# Designing a Binder for ParE, One Edit at a Time

The target was the plasmid stabilization system protein ParE, from Bacteroidia.

Target sequence: MQNIYKLIWANEALLSLKEIIEYLEANWTQTEIKKFARLLDKHLNLLLKNPFLYPKDPALHNLRKAVISKQVSIFYRITSTEIHIISLFDNRQNPQKMRK

Starting design: MSEREKRREEALRQYREIKREFQELQKKFKEALKKSGGSKEEINEGFKELLAFLIKRLKEANGSNINFVGDFLLEYLDFKEKILQ

Every structure and every effect described here was computed; none was measured in an experiment.

## The third helix beside Glu25

Round 1 tried Lys80Arg, on the binder's third helix. The template, meaning the best design so far, was the starting design itself. The variant's predicted affinity for the target was higher than the template's, so Arg80 was carried forward. Lys80 had formed a salt bridge with the target's Glu25. Arg80 kept that bridge, lay against Glu25, and added hydrogen bonds to the Glu25 backbone and to the target's Gln30. The likely reason is that arginine keeps lysine's positive charge but can form more hydrogen bonds. Elsewhere, the binder's Leu51 gained contacts with Lys18 and Glu22, while Gly70 lost a backbone hydrogen bond to Asp41.

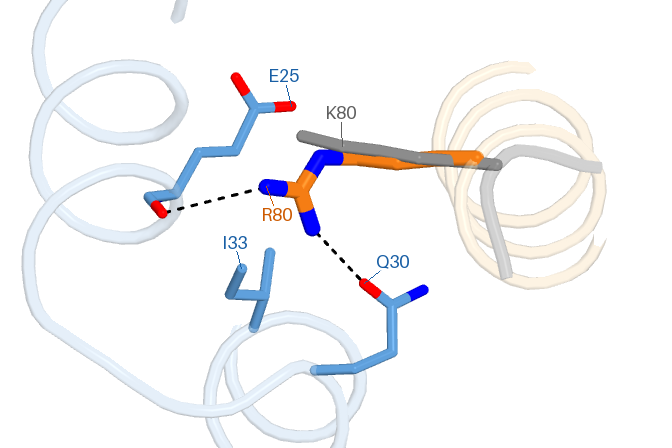
Lys80Arg beside the target's Glu25, Gln30 and Ile33, with the old side chain in gray, the new one in orange and the target's residues in blue. Here and below, any dashes link polar atoms that lie close in one sampled model; the text counts only contacts that most of the models share.

## The loop and the second helix

Round 2 tried Asn62Ala, in the loop between the second and third helices. It yielded a binder that was predicted to grip the target about as firmly as the template, and the template stayed as it was. Asn62 had rested against the target's Ile8 and Trp9, and its side chain had hydrogen-bonded to the Trp9 backbone. Ala62 made no steady contact, and two neighbouring contacts went too: Gly63's backbone bond with Leu7 and Val69's contact with Leu44. So many losses would suggest a weaker binder, and the contacts don't explain why none was predicted. A contact that is present is not always one that matters.

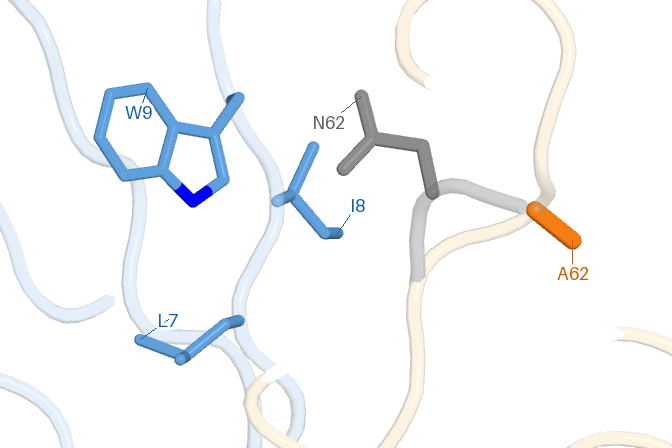
Asn62Ala near the target's Leu7, Ile8 and Trp9.

Round 3 paired Ile55Glu, on the second helix, with Asn62Tyr, in the loop. Carrying both edits, the modelled complex appeared about as stable as the template's, so neither was kept. Ile55 had sat against the target's Leu14, Leu17 and Lys18. Glu55 gave up the two leucines but formed a salt bridge with Lys18. Tyr62 made only a marginal contact with Lys6, in place of Asn62's contacts with Ile8 and Trp9. Perhaps the new charge pairing made up for the lost greasy contact, but because the edits came together, their separate effects remained unknown.

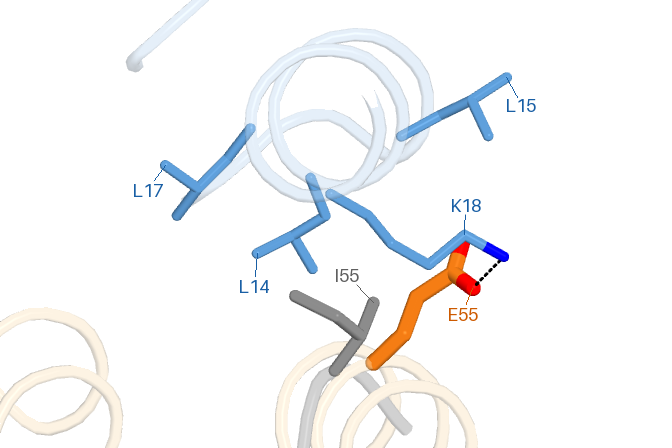
Ile55Glu near the target's Leu14, Leu15, Leu17 and Lys18.

## The third helix beside Lys34

Round 4 tried Asp78Glu, on the third helix. The variant's predicted affinity for the target was similar to the template's, and the edit was not carried forward. Asp78 had formed a salt bridge with the target's Lys34, and Glu78 formed the same one. The two residues carry the same negative charge and differ by one carbon in length, so it seems that either could satisfy Lys34. The binder's Lys59 also picked up a contact with Asn11, with no visible benefit.

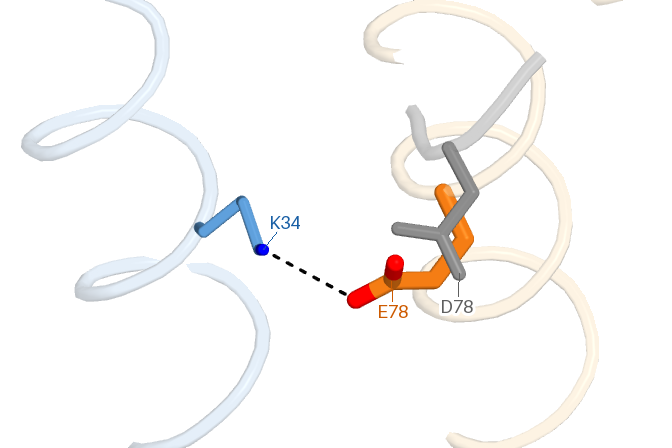
Asp78Glu beside the target's Lys34.

Round 5 paired Asp78Lys with Arg80Lys, both on the third helix. Together they yielded a binder predicted to grip the target far less firmly than the template, which was kept. The model did not settle on a dependable placement for this variant, so its new contacts can't be read. What was at stake is clearer: Asp78's salt bridge with Lys34, and Arg80's bridge and hydrogen bonds at Glu25 and Gln30. Arg80Lys merely undid the edit of round 1, whose benefit had been smaller than this drop. That points to Asp78Lys, which would set a positive charge against the positive Lys34, though the pair was never separated.

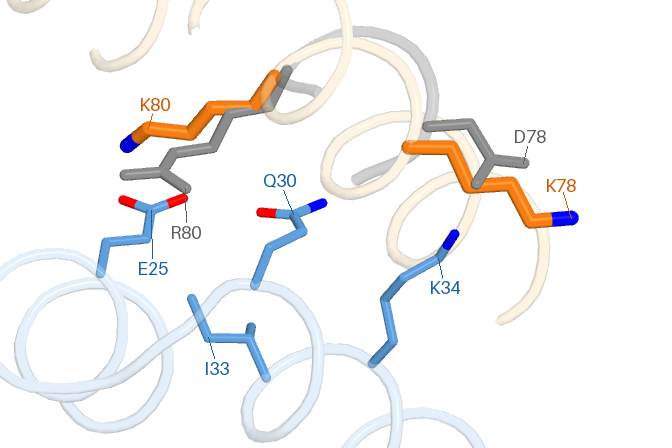
Asp78Lys and Arg80Lys, laid onto the template's pose, near the target's Glu25, Gln30, Ile33 and Lys34.

## The loop and its flanking helices

Round 6 paired Ala52Ile, on the second helix, with Asn67Thr, in the loop. Carrying both, the modelled complex appeared far less stable than the template's, and both were dropped. Ala52 had only grazed the target's Lys18. Asn67 had done much more: its side chain hydrogen-bonded to Asp41, to the Asp41 backbone and to Asn45, and it rested against Leu7 and Leu44. Again no reliable pose emerged, so the blame can't be divided. Threonine is smaller than asparagine and lacks its amide group, which may have left some of those partners unsatisfied.

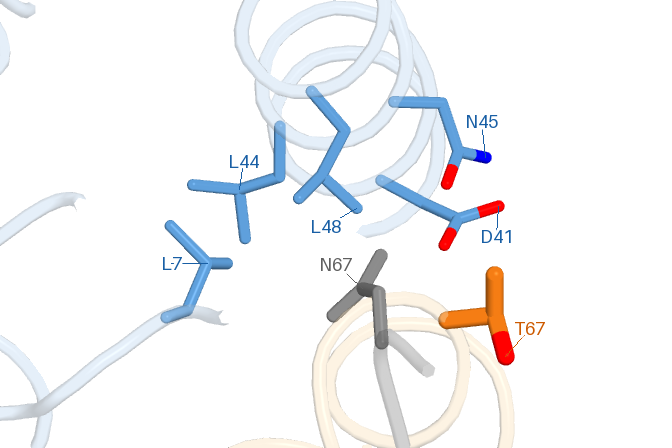
Asn67Thr near the target's Leu7, Asp41, Leu44, Asn45 and Leu48.

Round 7 paired Lys48Val, on the second helix, with Asn67Leu. The variant's predicted affinity was far lower than the template's, so neither edit was kept. Lys48 had made only slight contact with the target's Glu22, whereas Asn67 had its full set of bonds to Asp41 and Asn45. Leucine is about as large as asparagine but can't hydrogen-bond through its side chain, a plausible cause of trouble. The variant's placement was too uncertain to check this, and the two edits were not tested apart.

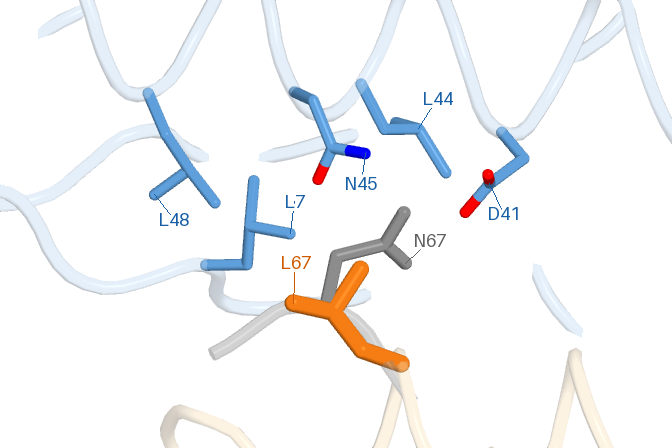
Asn67Leu, laid onto the template's pose, near the target's Leu7, Asp41, Leu44, Asn45 and Leu48.

Round 8 tried Lys59Glu, near the end of the second helix. It yielded a binder predicted to grip the target just as firmly as the template, and the template did not change. Lys59 had lain against the target's Leu14. Glu59 kept that contact and added a hydrogen bond to Asn11. Reversing the charge had little predicted effect, perhaps because the residue's contacts here were with uncharged side chains.

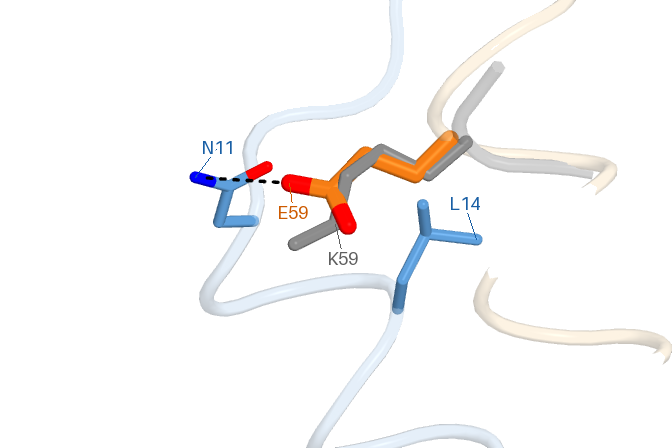
Lys59Glu near the target's Asn11 and Leu14.

Round 9 tried Asn67Tyr, this time with no other edit. Carrying it, the modelled complex appeared less stable than the template's, and Asn67 was retained. Tyr67 lost every one of asparagine's listed contacts, with Leu7, Asp41, Leu44 and Asn45, and rested against Leu48 instead. The surrounding loop shifted as well: Gly63 and Ser64 lost their backbone bonds with Leu7, although Gly63 gained one to Lys6 and Leu58 gained contact with Leu14. The bulky ring was probably too large for a spot that had suited a small polar side chain.

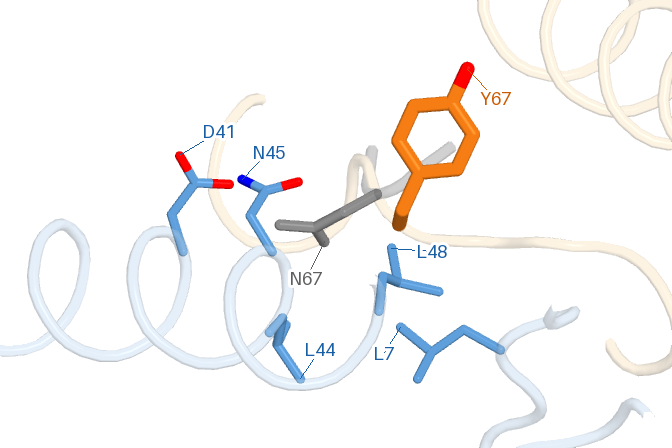
Asn67Tyr near the target's Leu7, Asp41, Leu44, Asn45 and Leu48.

Round 10 paired Arg4Met, on the first helix, with Arg80Tyr, on the third. The variant's predicted affinity was far lower than the template's, and both arginines stayed. In the template, Arg4 touched and hydrogen-bonded to the target's Gln2, while Arg80 held Glu25 and Gln30. No trustworthy pose came out for the variant. Tyrosine has no positive charge to offer Glu25, which may have contributed, but the drop belongs to the pair.

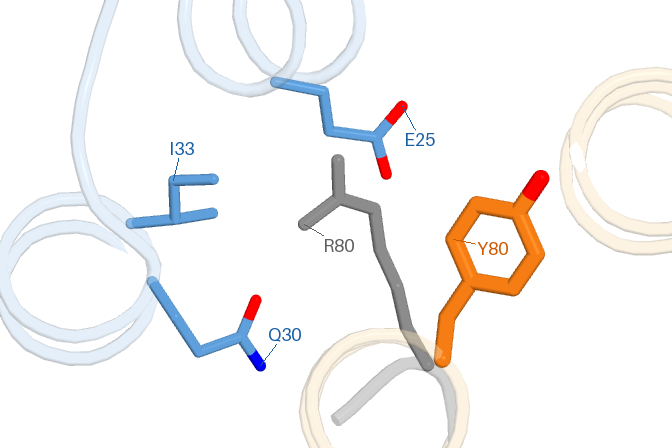
Arg80Tyr, laid onto the template's pose, near the target's Glu25, Gln30 and Ile33.

Round 11 tried Asn67Gln, a subtle change: the same amide group on a side chain one carbon longer. It yielded a binder predicted to grip the target less firmly than the template, so Asn67 stayed. Gln67 lost the bonds to Asp41 and Asn45 and the contacts with Leu7 and Leu44, and lay only against Leu48. Since the chemical group was unchanged, the extra length is the likely culprit. Lys59 gained contact with Asn11, but that did not rescue the design.

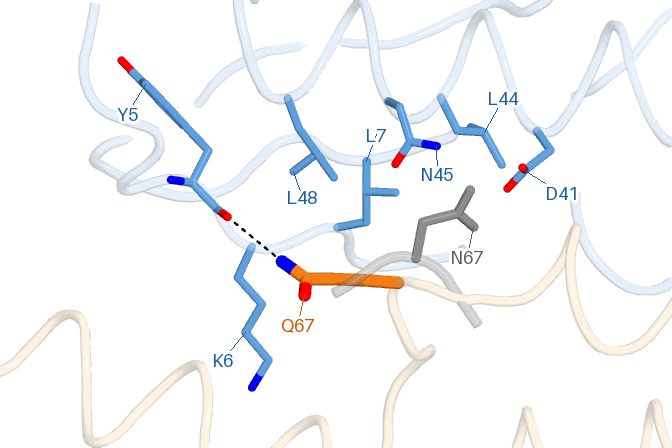
Asn67Gln near the target's Tyr5, Lys6, Leu7, Asp41, Leu44, Asn45 and Leu48.

## Where the loop meets the helices

Round 12 tried Ile66His, in the loop right beside Asn67. Carrying it, the modelled complex appeared more stable than the template's, and His66 joined the template. The contacts hardly account for this. Ile66 had made only a fringe contact with the target's Leu48, and His66 did the same. Lys59 gained contact with Asn11, yet the same gain had appeared in earlier rounds without any predicted improvement. The result was best recorded as unexplained.

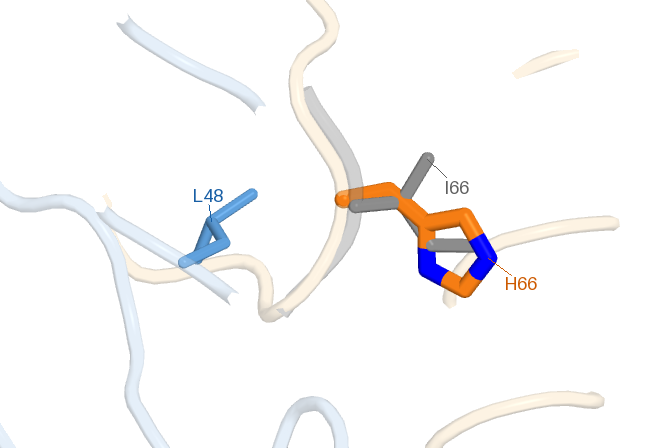
Ile66His near the target's Leu48.

Round 13 paired Lys59Met, on the second helix, with Val69Glu, at the start of the third. The variant's predicted affinity was higher than the template's, and both edits were carried forward. Met59 kept Lys59's contacts with Asn11 and Leu14 and reached Leu15 as well. Glu69 kept Val69's contact with Trp9 but lost the one with Leu44. Nearby, Asn62 let go of Ile8 and Trp9 and formed a backbone hydrogen bond to Lys6, while Ile55 and Leu58 both gained contact with Leu14. A greasy, flexible methionine suits leucine neighbours, which may be part of the story, but the gain belongs to the two edits jointly.

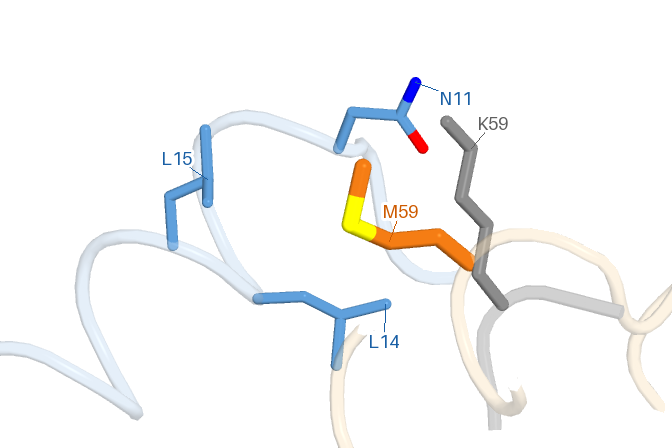
Lys59Met near the target's Asn11, Leu14 and Leu15.

Round 14 tried Met59Val, with Glu69 left in place. It yielded a binder predicted to grip the target far less firmly than the template, and Met59 was kept. Val59 still touched Leu14 but no longer reached Asn11 or Leu15. Leu58 lost Leu14, Asn65 lost its contact with Asn3, and Asn62 swapped its backbone bond to Lys6 for its old contacts with Ile8 and Trp9. Valine is just as greasy as its neighbours would seem to want, so its shorter side chain is the more likely problem.

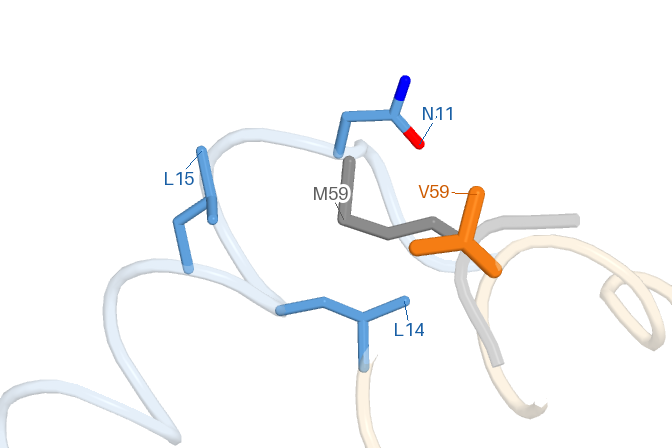
Met59Val near the target's Asn11, Leu14 and Leu15.

## Helix faces and the loop between them

Round 15 paired Leu51Ser, on the second helix, with Glu81Gln, on the third. Carrying both, the modelled complex appeared far less stable than the template's, and neither was kept. Leu51 had sat against the target's Lys18 and Ile21. Glu81 had lain against Gln30 and formed a salt bridge with Lys34. Serine is small and polar, and glutamine has no charge to pair with Lys34, so either edit could have done harm. The model gave no firm placement that might tell them apart.

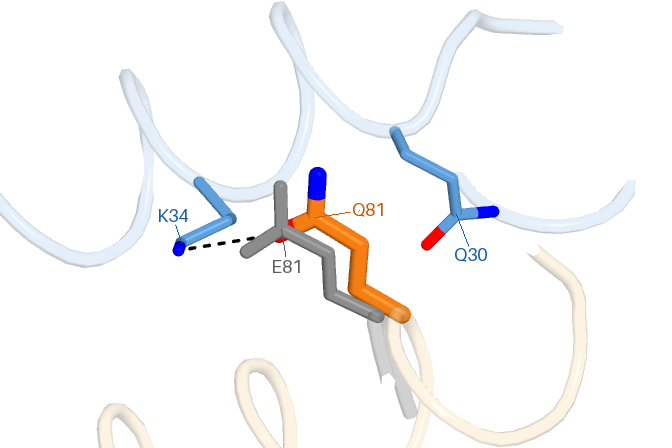
Glu81Gln near the target's Gln30 and Lys34.

Round 16 tried Gly63Trp, in the loop. The variant's predicted affinity was far lower than the template's, and Gly63 stayed. Glycine had only skimmed the target's Lys6 and Leu7, and tryptophan added little, with a faint contact to Leu7. The losses lay beside it: Asn62's backbone bond to Lys6, and Asn65's contact with Asn3 and hydrogen bond to the Asn3 backbone. Ser64 gained contact with Lys6. Swapping the smallest side chain for the largest probably disturbed the loop around it.

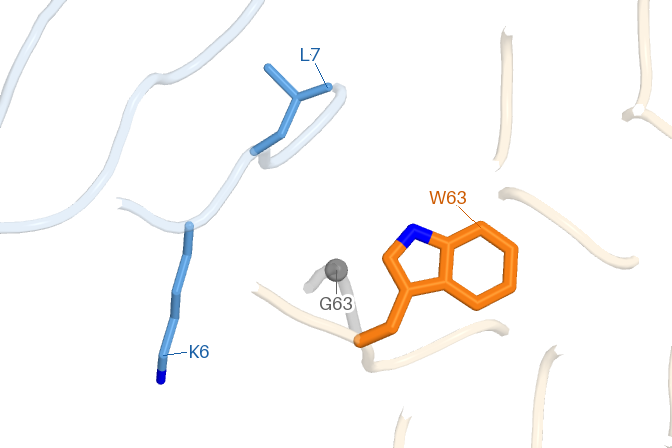
Gly63Trp near the target's Lys6 and Leu7.

Round 17 tried Leu77Trp, on the third helix. It yielded a binder predicted to grip the target less firmly than the template, so Leu77 remained. On paper Trp77 looked generous: it touched Ile21, Ile33, Phe36 and Ala37 and hydrogen-bonded to Glu25. But Leu77's backbone bond to Gln30 and its contact with Lys34 were gone, and Leu73 moved off Ile21 and Ala37 onto Leu17. Asn67 also gained contact with Asn45. The larger side chain seems to have won its contacts at its neighbours' expense.

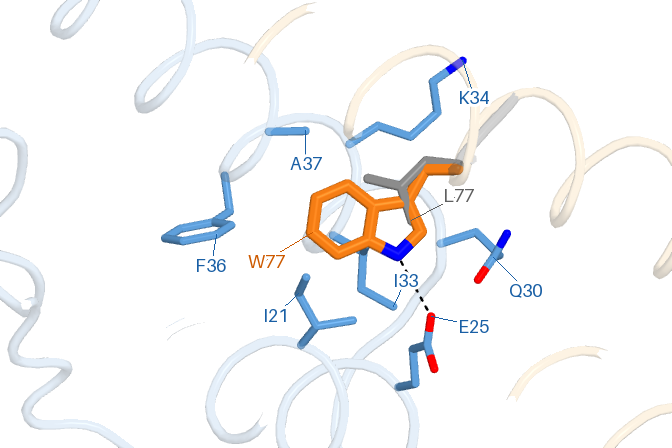
Leu77Trp near the target's Ile21, Glu25, Gln30, Ile33, Lys34, Phe36 and Ala37.

Round 18 tried Arg4Tyr, on the first helix. Carrying it, the modelled complex appeared about as stable as the template's, and the edit was not carried forward. In this template Arg4 made only a passing contact with the target's Ile4, and Tyr4 did no more. With so little contact on either side of the edit, a small effect is unsurprising.

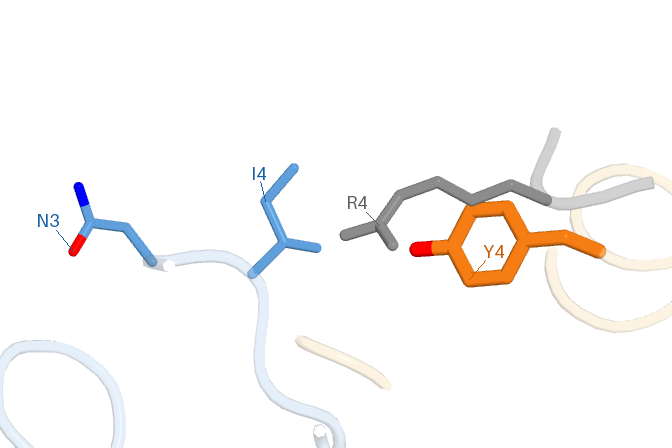
Arg4Tyr near the target's Asn3 and Ile4.

Round 19 tried Asn67Lys, in the loop. The variant's predicted affinity was far lower than the template's, and Asn67 was kept. Lys67 formed a salt bridge with Asp41 and lay against Asn45, but lost Leu7, Leu44 and asparagine's hydrogen bonds. Asn62's backbone bond to Lys6 and Asn65's contacts with Asn3 disappeared as well, while Glu69 gained a hydrogen bond to Trp9. Opposite charges alone evidently did not replace asparagine's compact set of contacts in the model.

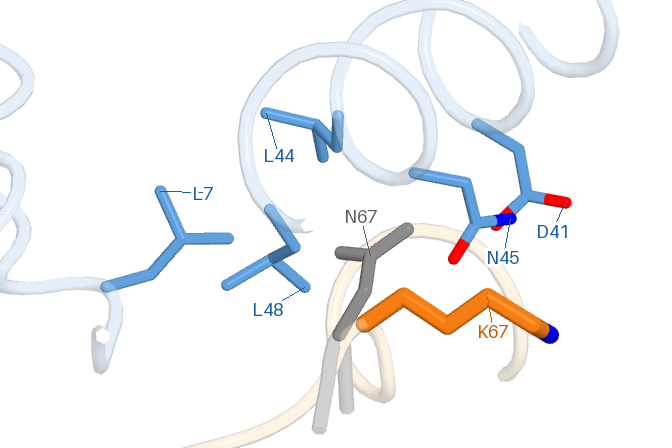
Asn67Lys near the target's Leu7, Asp41, Leu44, Asn45 and Leu48.

## The resulting design

The best design was the one from round 13. It carried Lys80Arg, Ile66His, Lys59Met and Val69Glu, and its predicted affinity was far higher than the starting design's.

Final design: MSEREKRREEALRQYREIKREFQELQKKFKEALKKSGGSKEEINEGFKELLAFLIKRLMEANGSNHNFEGDFLLEYLDFREKILQ

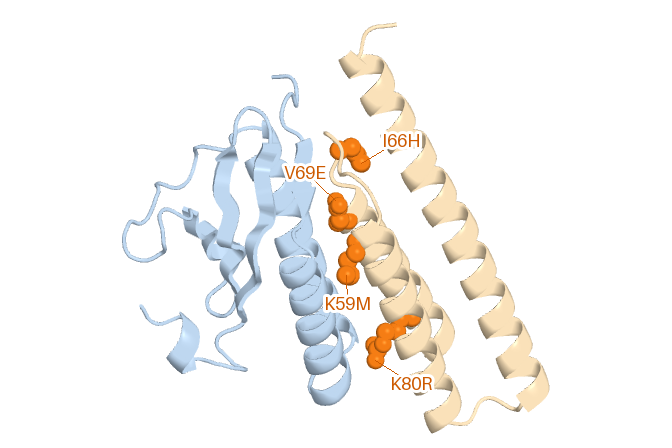
The whole final complex, with the target in pale blue, the binder in pale orange and the side chains that differ from the start shown as orange spheres.

## What this target wants from a binder

The predictions favoured asparagine at binder position 67 above all. Tyrosine, glutamine and lysine each did worse there on their own, and threonine and leucine did worse in company with other edits. This spot, facing the target's Asp41, Leu44 and Asn45, seemed to want a compact side chain that can hydrogen-bond. Charge, bulk or one extra carbon did not substitute.

On the third helix, the predictions favoured charges opposite to the target's. Position 80 wanted a positive side chain for Glu25, with arginine ahead of lysine. Position 78 wanted a negative one for Lys34, and aspartate and glutamate served equally well. Lysine at 78 and tyrosine at 80 are best avoided, though each was tested only alongside another edit. Glutamate at 81 also paired with Lys34, but its importance was not isolated.

The second helix met a greasier patch around Leu14, Leu15 and Ile21. Position 59 favoured a long side chain: methionine was far better than valine, while lysine and glutamate were interchangeable in an earlier template. Leucine at 51 fitted the same patch, although its replacement by serine was never tried alone.

Size mattered as well. Glycine at 63 and leucine at 77 were both favoured over tryptophan, even though tryptophan at 77 gained contacts of its own. Position 4 tolerated a change to tyrosine, and position 62 tolerated alanine in the early template, so neither side chain looked critical there. Histidine at 66 was favoured for reasons the contacts don't reveal, and glutamate at 69 was supported only together with methionine at 59.

The broader lesson is to judge an edit by what its neighbours lose as well as by what the new side chain gains.